# Side-chain replacements in a nanobody against an SRPBCC domain protein

A glutamate on one helix of the target, an SRPBCC domain-containing protein from a Leptospiraceae bacterium, hydrogen-bonds to the backbone of the starting nanobody's CDR1. All structures here are computed, and the effect of each replacement is inferred from a predicted interface rather than measured.

Target sequence: MNRNLRFEKQFRRSPEEAYRWFSDPARLERWFFPVHWCVTNIVFEDRPGGRFEVHLRPANGGPYAQESSATMQSENIKHASNDGMSVLGRIREADYGKRLSFSWRWRGPMEHWPETMVQIDFERIDTGCLVIVNQGLFESAEQEEAHVQGWNEAFVHLKDEGVID

Starting nanobody: QVQLVESGGGLVQAGGSLRLSCAASGSTLLIGAMGWYRQAPGKERELVAAIDRESGITYYADSVKGRFTISRDNAKNTVYLQMNSLKPEDTAVYYCAARSLFSSKLYWGQGTQVTVSS

Computed backbone of the complex, before any changes:
Amino acid sequence: MNRNLRFEKQFRRSPEEAYRWFSDPARLERWFFPVHWCVTNIVFEDRPGGRFEVHLRPANGGPYAQESSATMQSENIKHASNDGMSVLGRIREADYGKRLSFSWRWRGPMEHWPETMVQIDFERIDTGCLVIVNQGLFESAEQEEAHVQGWNEAFVHLKDEGVID
Amino acid sequence: QVQLVESGGGLVQAGGSLRLSCAASGSTLLIGAMGWYRQAPGKERELVAAIDRESGITYYADSVKGRFTISRDNAKNTVYLQMNSLKPEDTAVYYCAARSLFSSKLYWGQGTQVTVSS
Repeated sequence: MNRNLRFEKQFRRSPEEAYRWFSDPARLERWFFPVHWCVTNIVFEDRPGGRFEVHLRPANGGPYAQESSATMQSENIKHASNDGMSVLGRIREADYGKRLSFSWRWRGPMEHWPETMVQIDFERIDTGCLVIVNQGLFESAEQEEAHVQGWNEAFVHLKDEGVID
Repeated sequence: QVQLVESGGGLVQAGGSLRLSCAASGSTLLIGAMGWYRQAPGKERELVAAIDRESGITYYADSVKGRFTISRDNAKNTVYLQMNSLKPEDTAVYYCAARSLFSSKLYWGQGTQVTVSS
């Protein structure tokens, strides 16, 4: 089953600037995470063959704290030794302001999920840049949906940064 | 799509115990955490207990801490709420809830009635 996701987002930035939002670890740390997780480290070696790594830990307060009066116990967080997850990959294409592509492999709870490829195209338009994200192939609708959810939550952070509509 | 089915509710005398179960089905790889809310007549629904699927970190409302224990069986996509030392004020409809792994979406069960008599 050929399962791919695709997003099109209009950036209020030049293609070169939009490219840096996807390739600069300092920028990525501000937006490139799903809800309930926070970034602990990002590696992005912006060249063919370079490393791509995103390291995540559960956000403080856990998945229910924001919607209840209950308080998450900090000692429970300290004892959760296997609570992190990572995305590891290699840069395939790094054409500044035009295209990024890299592999995407989970480490941790989802390490049995297949490796996918991400391709991001940057097209100049009158109001800035049209950014096109493609990722695949997924083995199941469930895996595809999980990635769609993750990207959508990350895009909310980019919207909050004033970078996209 | 995630579906949740609760069981184990009923009538019990004060001081007694009940064990609730909630089995998840459907797209269960999307579940990040599961837990229990309750709603007594005329009151708002409140979080009782929750457990993170991967880390096992738990949350309890102050009113149930020390009396209720949440646990999980990830192989069965099931969570349990062991309710001990039950009080009449624990009387409510108990709802199982699941939160998505990467989003704020909540999935809800149909609810199971717990009635604690004096």

Both chains are numbered sequentially, without an antibody numbering scheme. The glutamate is target E142. Nearby, binder F102 in CDR3 lies among target P34, W37, M85, W106 and A146, while CDR2 and the framework meet the target loop carrying P63 and Y64. Replacements are always in the binder, and each trial is compared with the template, the best design so far.

## Trial 1: A33F/R99S

A33F/R99S gives a predicted loss of affinity. In the template, A33 in CDR1 and R99 in CDR3 both rest against target P63, and R99 forms a salt bridge with target E67. The variant has no reliable pose. Serine cannot supply that charge and phenylalanine may crowd the proline, but the effects cannot be separated.

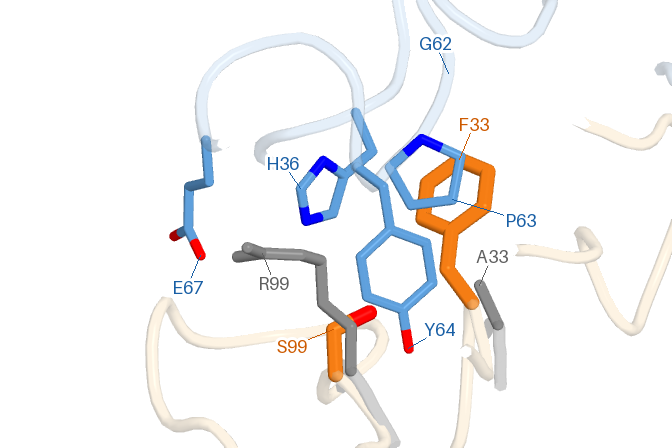
R99S and A33F, laid onto the earlier pose, near target H36, P63, Y64 and E67, with old side chains gray, new ones orange and target residues blue. Here and below, any dashes link polar atoms that lie close in one sampled model; a bond that most other predictions lack is treated as absent in the text.

## Trial 2: S27Y/L101M

With S27Y/L101M, predicted affinity rises sharply. In CDR1, Y27 keeps the serine's contact with target E142 and extends to A141. In CDR3, L101 only grazes the target, whereas M101 lies against target W37 and M110 and hydrogen-bonds to W37 through its backbone. A flexible, unbranched side chain plausibly fits better here, although either replacement could drive the gain. Both enter the template.

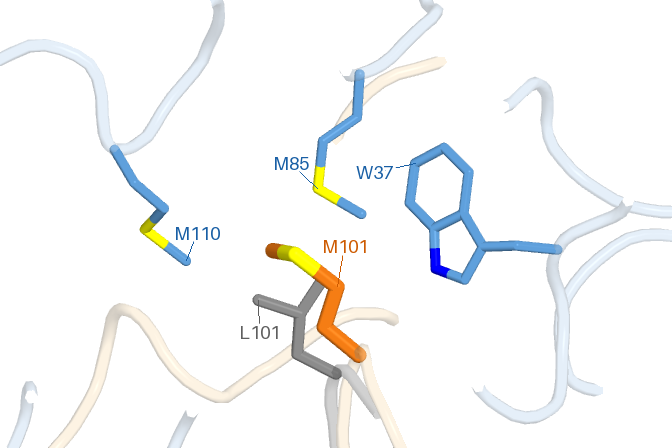
L101M beside target W37, M85 and M110.

## Trial 3: L29S/F102W

L29S/F102W is expected to enhance affinity. S29 gives up the leucine's packing on target M110 and W113, but keeps the backbone hydrogen bond to target E142 and adds another through its hydroxyl. W102 loses a backbone bond to target V35 and contact with Q149, yet retains P34, M85, W106, M110 and A146 and reaches W113. The larger ring may take over nonpolar surface that the leucine vacates. Both are carried forward.

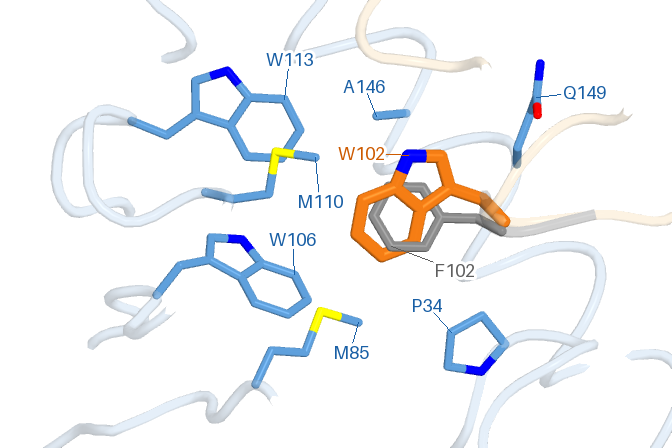
F102W among target P34, M85, W106, M110, W113, A146 and Q149.

## Trial 4: T28R/S103T

T28R/S103T makes the modelled interaction much weaker. Binder T28 bonds to target E142 through its backbone, and S103 hydrogen-bonds to target H36 and Q149. No dependable pose emerges for the variant. Threonine keeps a hydroxyl at 103, but its extra methyl, or the long arginine at 28, may disturb these loops. The template stands.

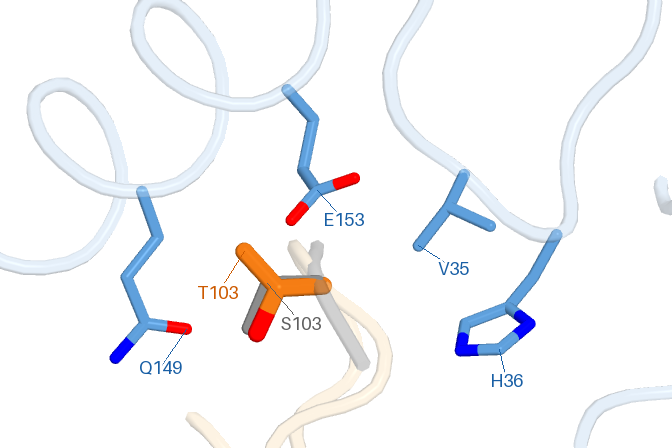
S103T, laid onto the earlier pose, near target V35, H36, Q149 and E153.

## Trial 5: R99Q/L106R

Predicted affinity increases with R99Q/L106R. The salt bridge to target E67 passes from binder position 99 to R106, also in CDR3, which replaces a leucine that touched target Y64. Q99 stays against target P63 and hydrogen-bonds to H36.

Binder T58, Y60 and D62 also gain backbone-to-backbone bonds with target Q73, T71 and S69, respectively, as in paired β-strands, while binder A33 and Y37 lose contact with target P63 and Y64. Relocating the charge may permit this rearrangement. The pair joins the template.

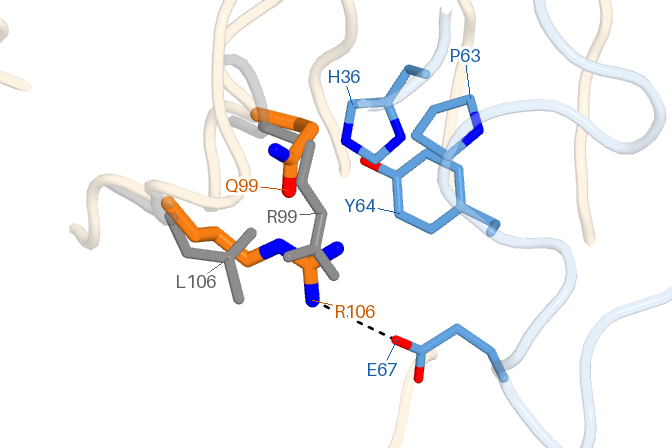
R99Q and L106R with target H36, P63, Y64 and E67.

## Trial 6: S29L/R106K

S29L/R106K brings a large predicted loss, and the binder cannot be placed with confidence. Leucine lacks the hydroxyl that S29 offers target E142, and lysine keeps the charge facing target E67 but has a shorter reach than arginine. Earlier templates accommodate L29, so any penalty from it may depend on later changes such as W102.

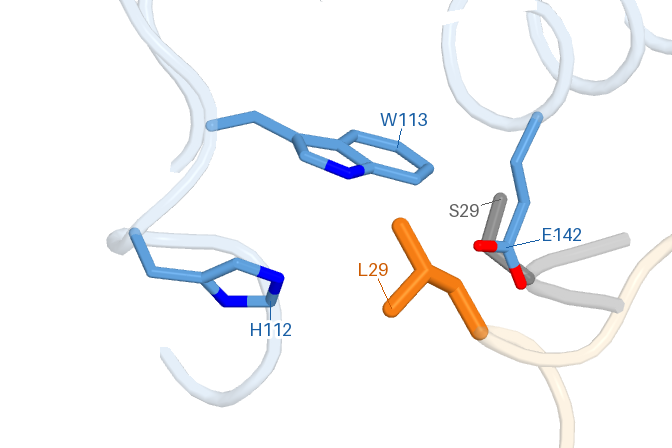
S29L near target H112, W113 and E142.

## Trial 7: L30V/Y107E

Under L30V/Y107E, predicted affinity falls steeply. Binder L30 in CDR1 lies against target E145 and A146, and Y107 in CDR3 hydrogen-bonds to target Q149. The variant binds differently in the model, with V30 at target L137 and E107 just brushing N2. Shortening the leucine and bringing a negative charge toward an acidic helix could each disfavor the original pose.

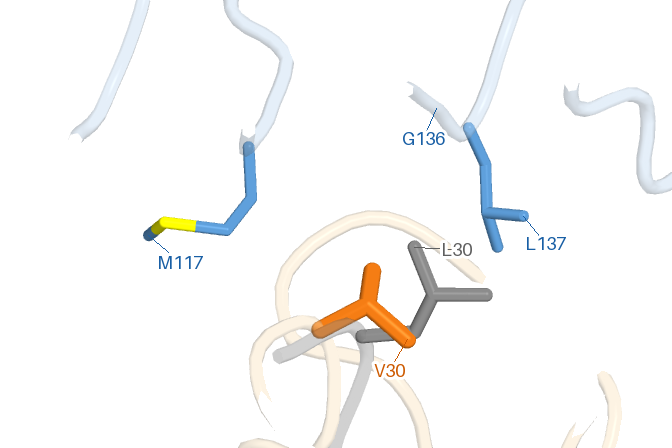
L30V, with the old binder laid onto the new pose, near target M117, G136 and L137.

## Trial 8: G26N/S100P

G26N/S100P is expected to reduce affinity greatly. Binder G26 has only marginal contact with target E142, whereas S100 hydrogen-bonds to target Q149. Proline removes the hydroxyl and constrains CDR3, and replacing glycine may restrict CDR1. With no credible pose, these explanations remain tentative.

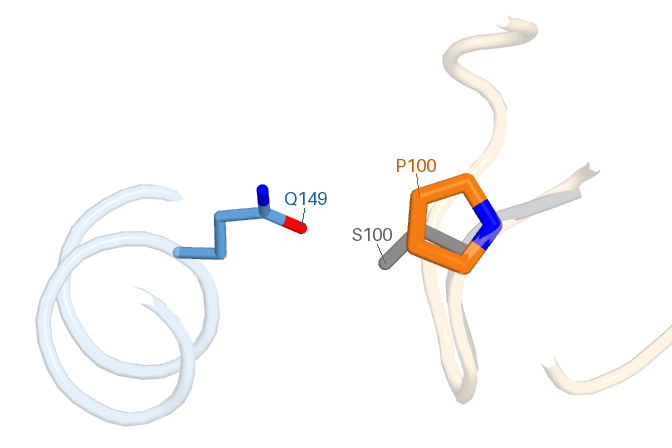
S100P, laid onto the earlier pose, beside target Q149.

## Trial 9: T28A/S29P

The modelled interaction becomes far weaker with T28A/S29P, and no trustworthy pose is found. Both template residues bond to target E142 through their backbones. Alanine could preserve such a bond, but proline has neither an amide hydrogen nor a hydroxyl to donate, making it the likelier cause.

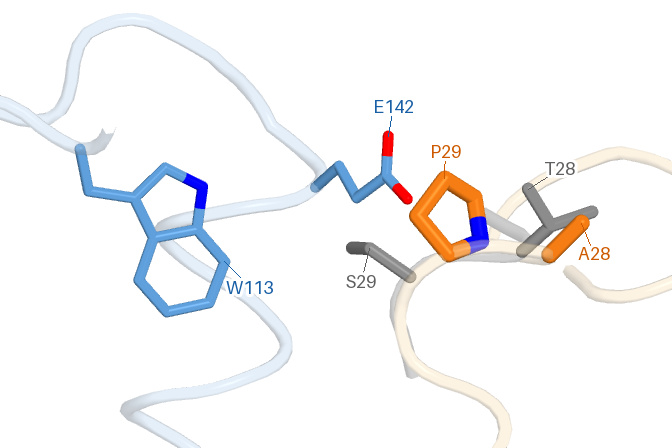
S29P and T28A, laid onto the earlier pose, near target W113 and E142.

## Trial 10: S100A/R106W

For S100A/R106W, predicted affinity decreases markedly. The replacements remove the side chains that hydrogen-bond to target Q149 and pair with target E67. The binder shifts to another pose, where A100 skims target L137 and W106 finds no consistent partner. Nonpolar groups appear to be poor substitutes for these polar links.

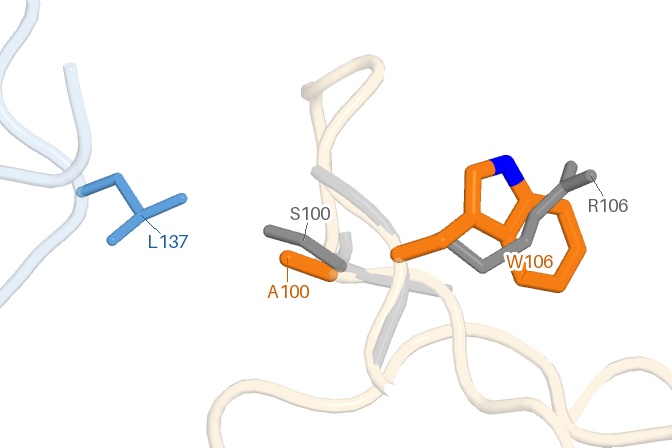
S100A and R106W, with the old binder laid onto the new pose, and target L137.

## Trial 11: Y27I/I57H

Y27I/I57H produces a large predicted loss, leaving the pose uncertain. In the template, Y27 spans target A141, E142 and E145, and I57 in CDR2 sits against target M72 and I77. Isoleucine may cover less of the helix than the ring does, and the more polar histidine may suit its hydrophobic neighbors poorly.

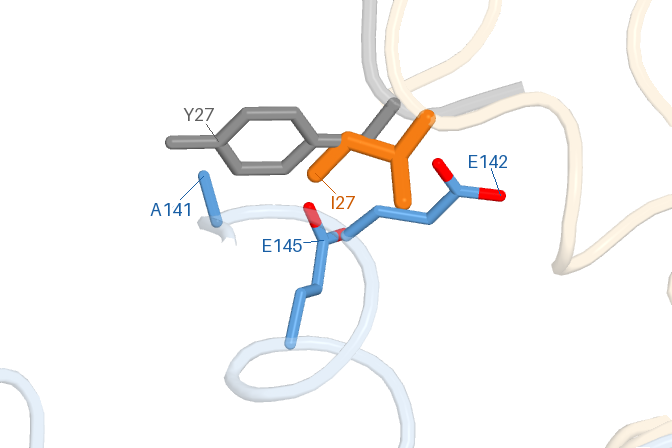
Y27I beside target A141, E142 and E145.

## Trial 12: Y27L/T58Y

Predicted affinity falls with Y27L/T58Y. L27 retains target A141 and E142 but not E145. Y58 keeps its backbone bond with target Q73, while its packing moves from Q73 to E75, with which it also hydrogen-bonds. Elsewhere, binder Y37 regains target Y64, and binder D62 loses its backbone bond with target S69. Reduced helix coverage or shorter strand pairing may outweigh the new contacts, and the template is unchanged.

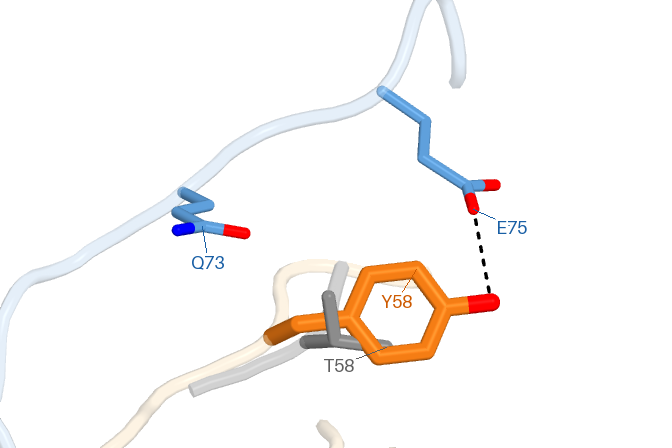
T58Y beside target Q73 and E75.

## Trial 13: Y27R/S29D

Y27R/S29D is expected to reduce affinity substantially, and yields no convincing pose. Arginine might complement the glutamates that Y27 covers, but it sacrifices the ring. Aspartate replaces the S29 hydroxyl with a negative charge beside target E142, so repulsion is a plausible contributor.

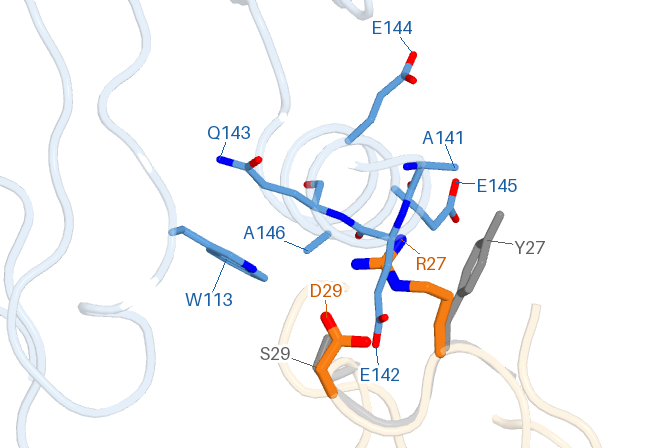
Y27R and S29D, laid onto the earlier pose, near target W113 and the stretch from A141 to A146.

## Trial 14: M101I/S104Y

With M101I/S104Y, the modelled interaction gets much weaker and the pose is unresolved. Binder M101 contacts target M110 and bonds to W37 through its backbone, while S104 lies at the fringe of target V35, H36 and E153. Branching at 101 may be unfavorable, consistent with the leucine's sparse contacts, or tyrosine may lack room at 104.

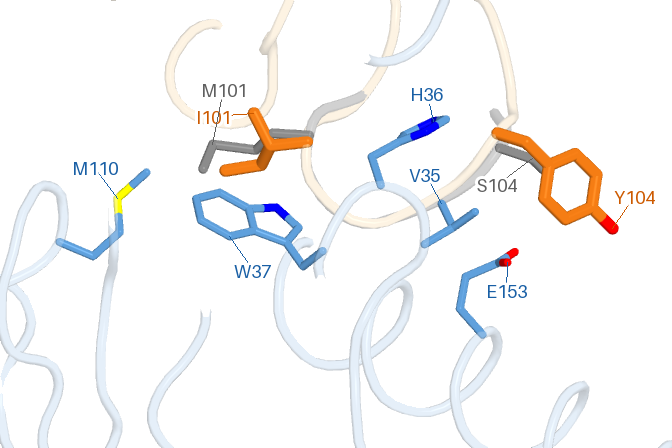
M101I and S104Y, laid onto the earlier pose, near target V35, H36, W37, M110 and E153.

## Trial 15: T28V/R106L

T28V/R106L causes a steep predicted loss, again without a reliable pose. Valine resembles threonine in shape and could keep the backbone bond to target E142. Leucine removes the salt bridge to target E67. Earlier templates tolerate L106, but they have R99 to supply that charge, which suggests that the unpaired glutamate matters here.

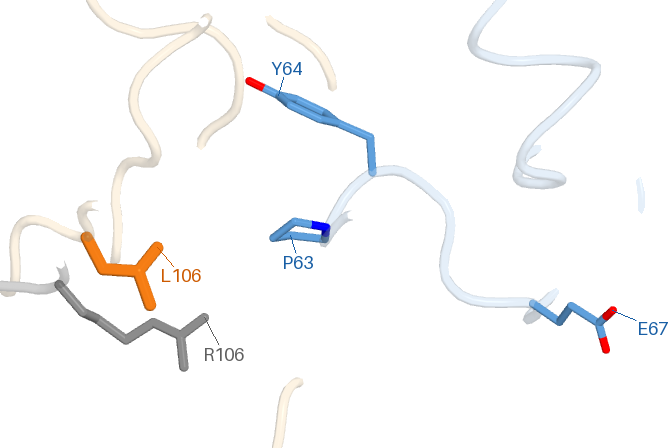
R106L near target P63, Y64 and E67.

## Trial 16: T28I/E54I

T28I/E54I gives a predicted gain. I28 preserves the backbone bond to target E142, so the threonine hydroxyl appears dispensable. In CDR2, E54 has no persistent contact in the template, whereas I54 settles against target P109, a nonpolar ring suited to an aliphatic partner. Binder S29 also gains contact with target M110. Neither replacement is tested alone, and both are kept.

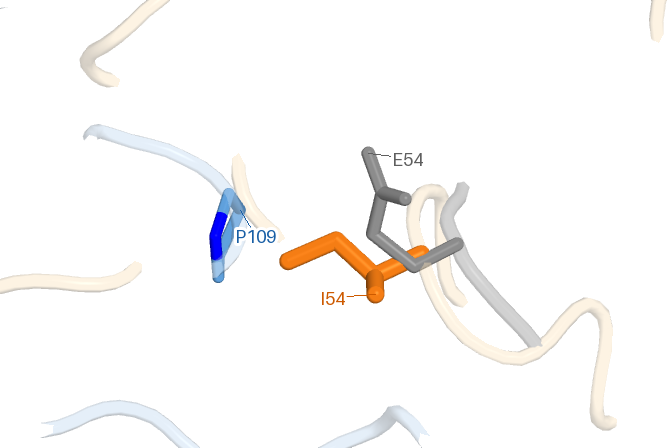
E54I beside target P109.

## The resulting design

The best design is the trial 16 variant, S27Y/T28I/L29S/E54I/R99Q/L101M/F102W/L106R. Its interface is confidently modelled, and its predicted affinity is far above that of the start.

Final nanobody: QVQLVESGGGLVQAGGSLRLSCAASGYISLIGAMGWYRQAPGKERELVAAIDRISGITYYADSVKGRFTISRDNAKNTVYLQMNSLKPEDTAVYYCAAQSMWSSKRYWGQGTQVTVSS

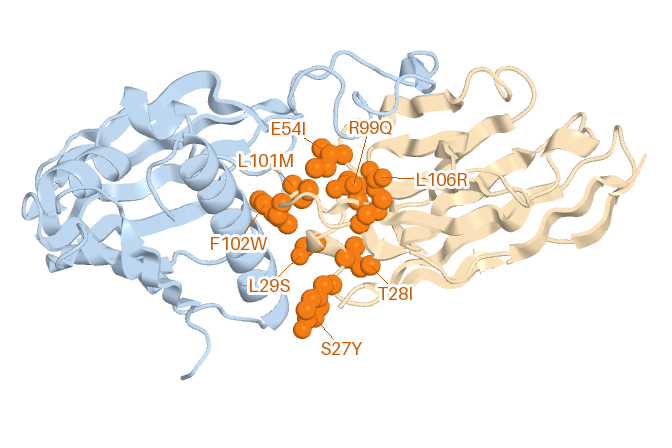
The final complex, with the target pale blue, the binder pale orange and side chains that differ from the start as orange spheres.

## What the predictions favor

Because replacements come in pairs, single-position preferences are inferences. At the target's acidic helix, the predictions favor binder Y27 across A141, E142 and E145, binder L30 against A146, and backbone bonds from binder 28 and 29 to E142, reinforced by a small hydroxyl at 29.

The nonpolar patch of target M85, W106, M110 and W113 suits tryptophan at binder 102, with flexible methionine at 101. Target Q149 takes hydrogen bonds from binder S100, S103 and Y107. Target E67 favors an arginine partner, best modelled at binder 106 with glutamine at 99. In and beyond CDR2, the predictions favor isoleucines at 54 and 57 against target P109 and M72, and intact backbone pairing with target S69, T71 and Q73.

The changes to avoid are proline at binder 29 or 100, negative charge near the acidic helix, loss of the ring at 27, branching at 101, and leaving target E67 without an arginine.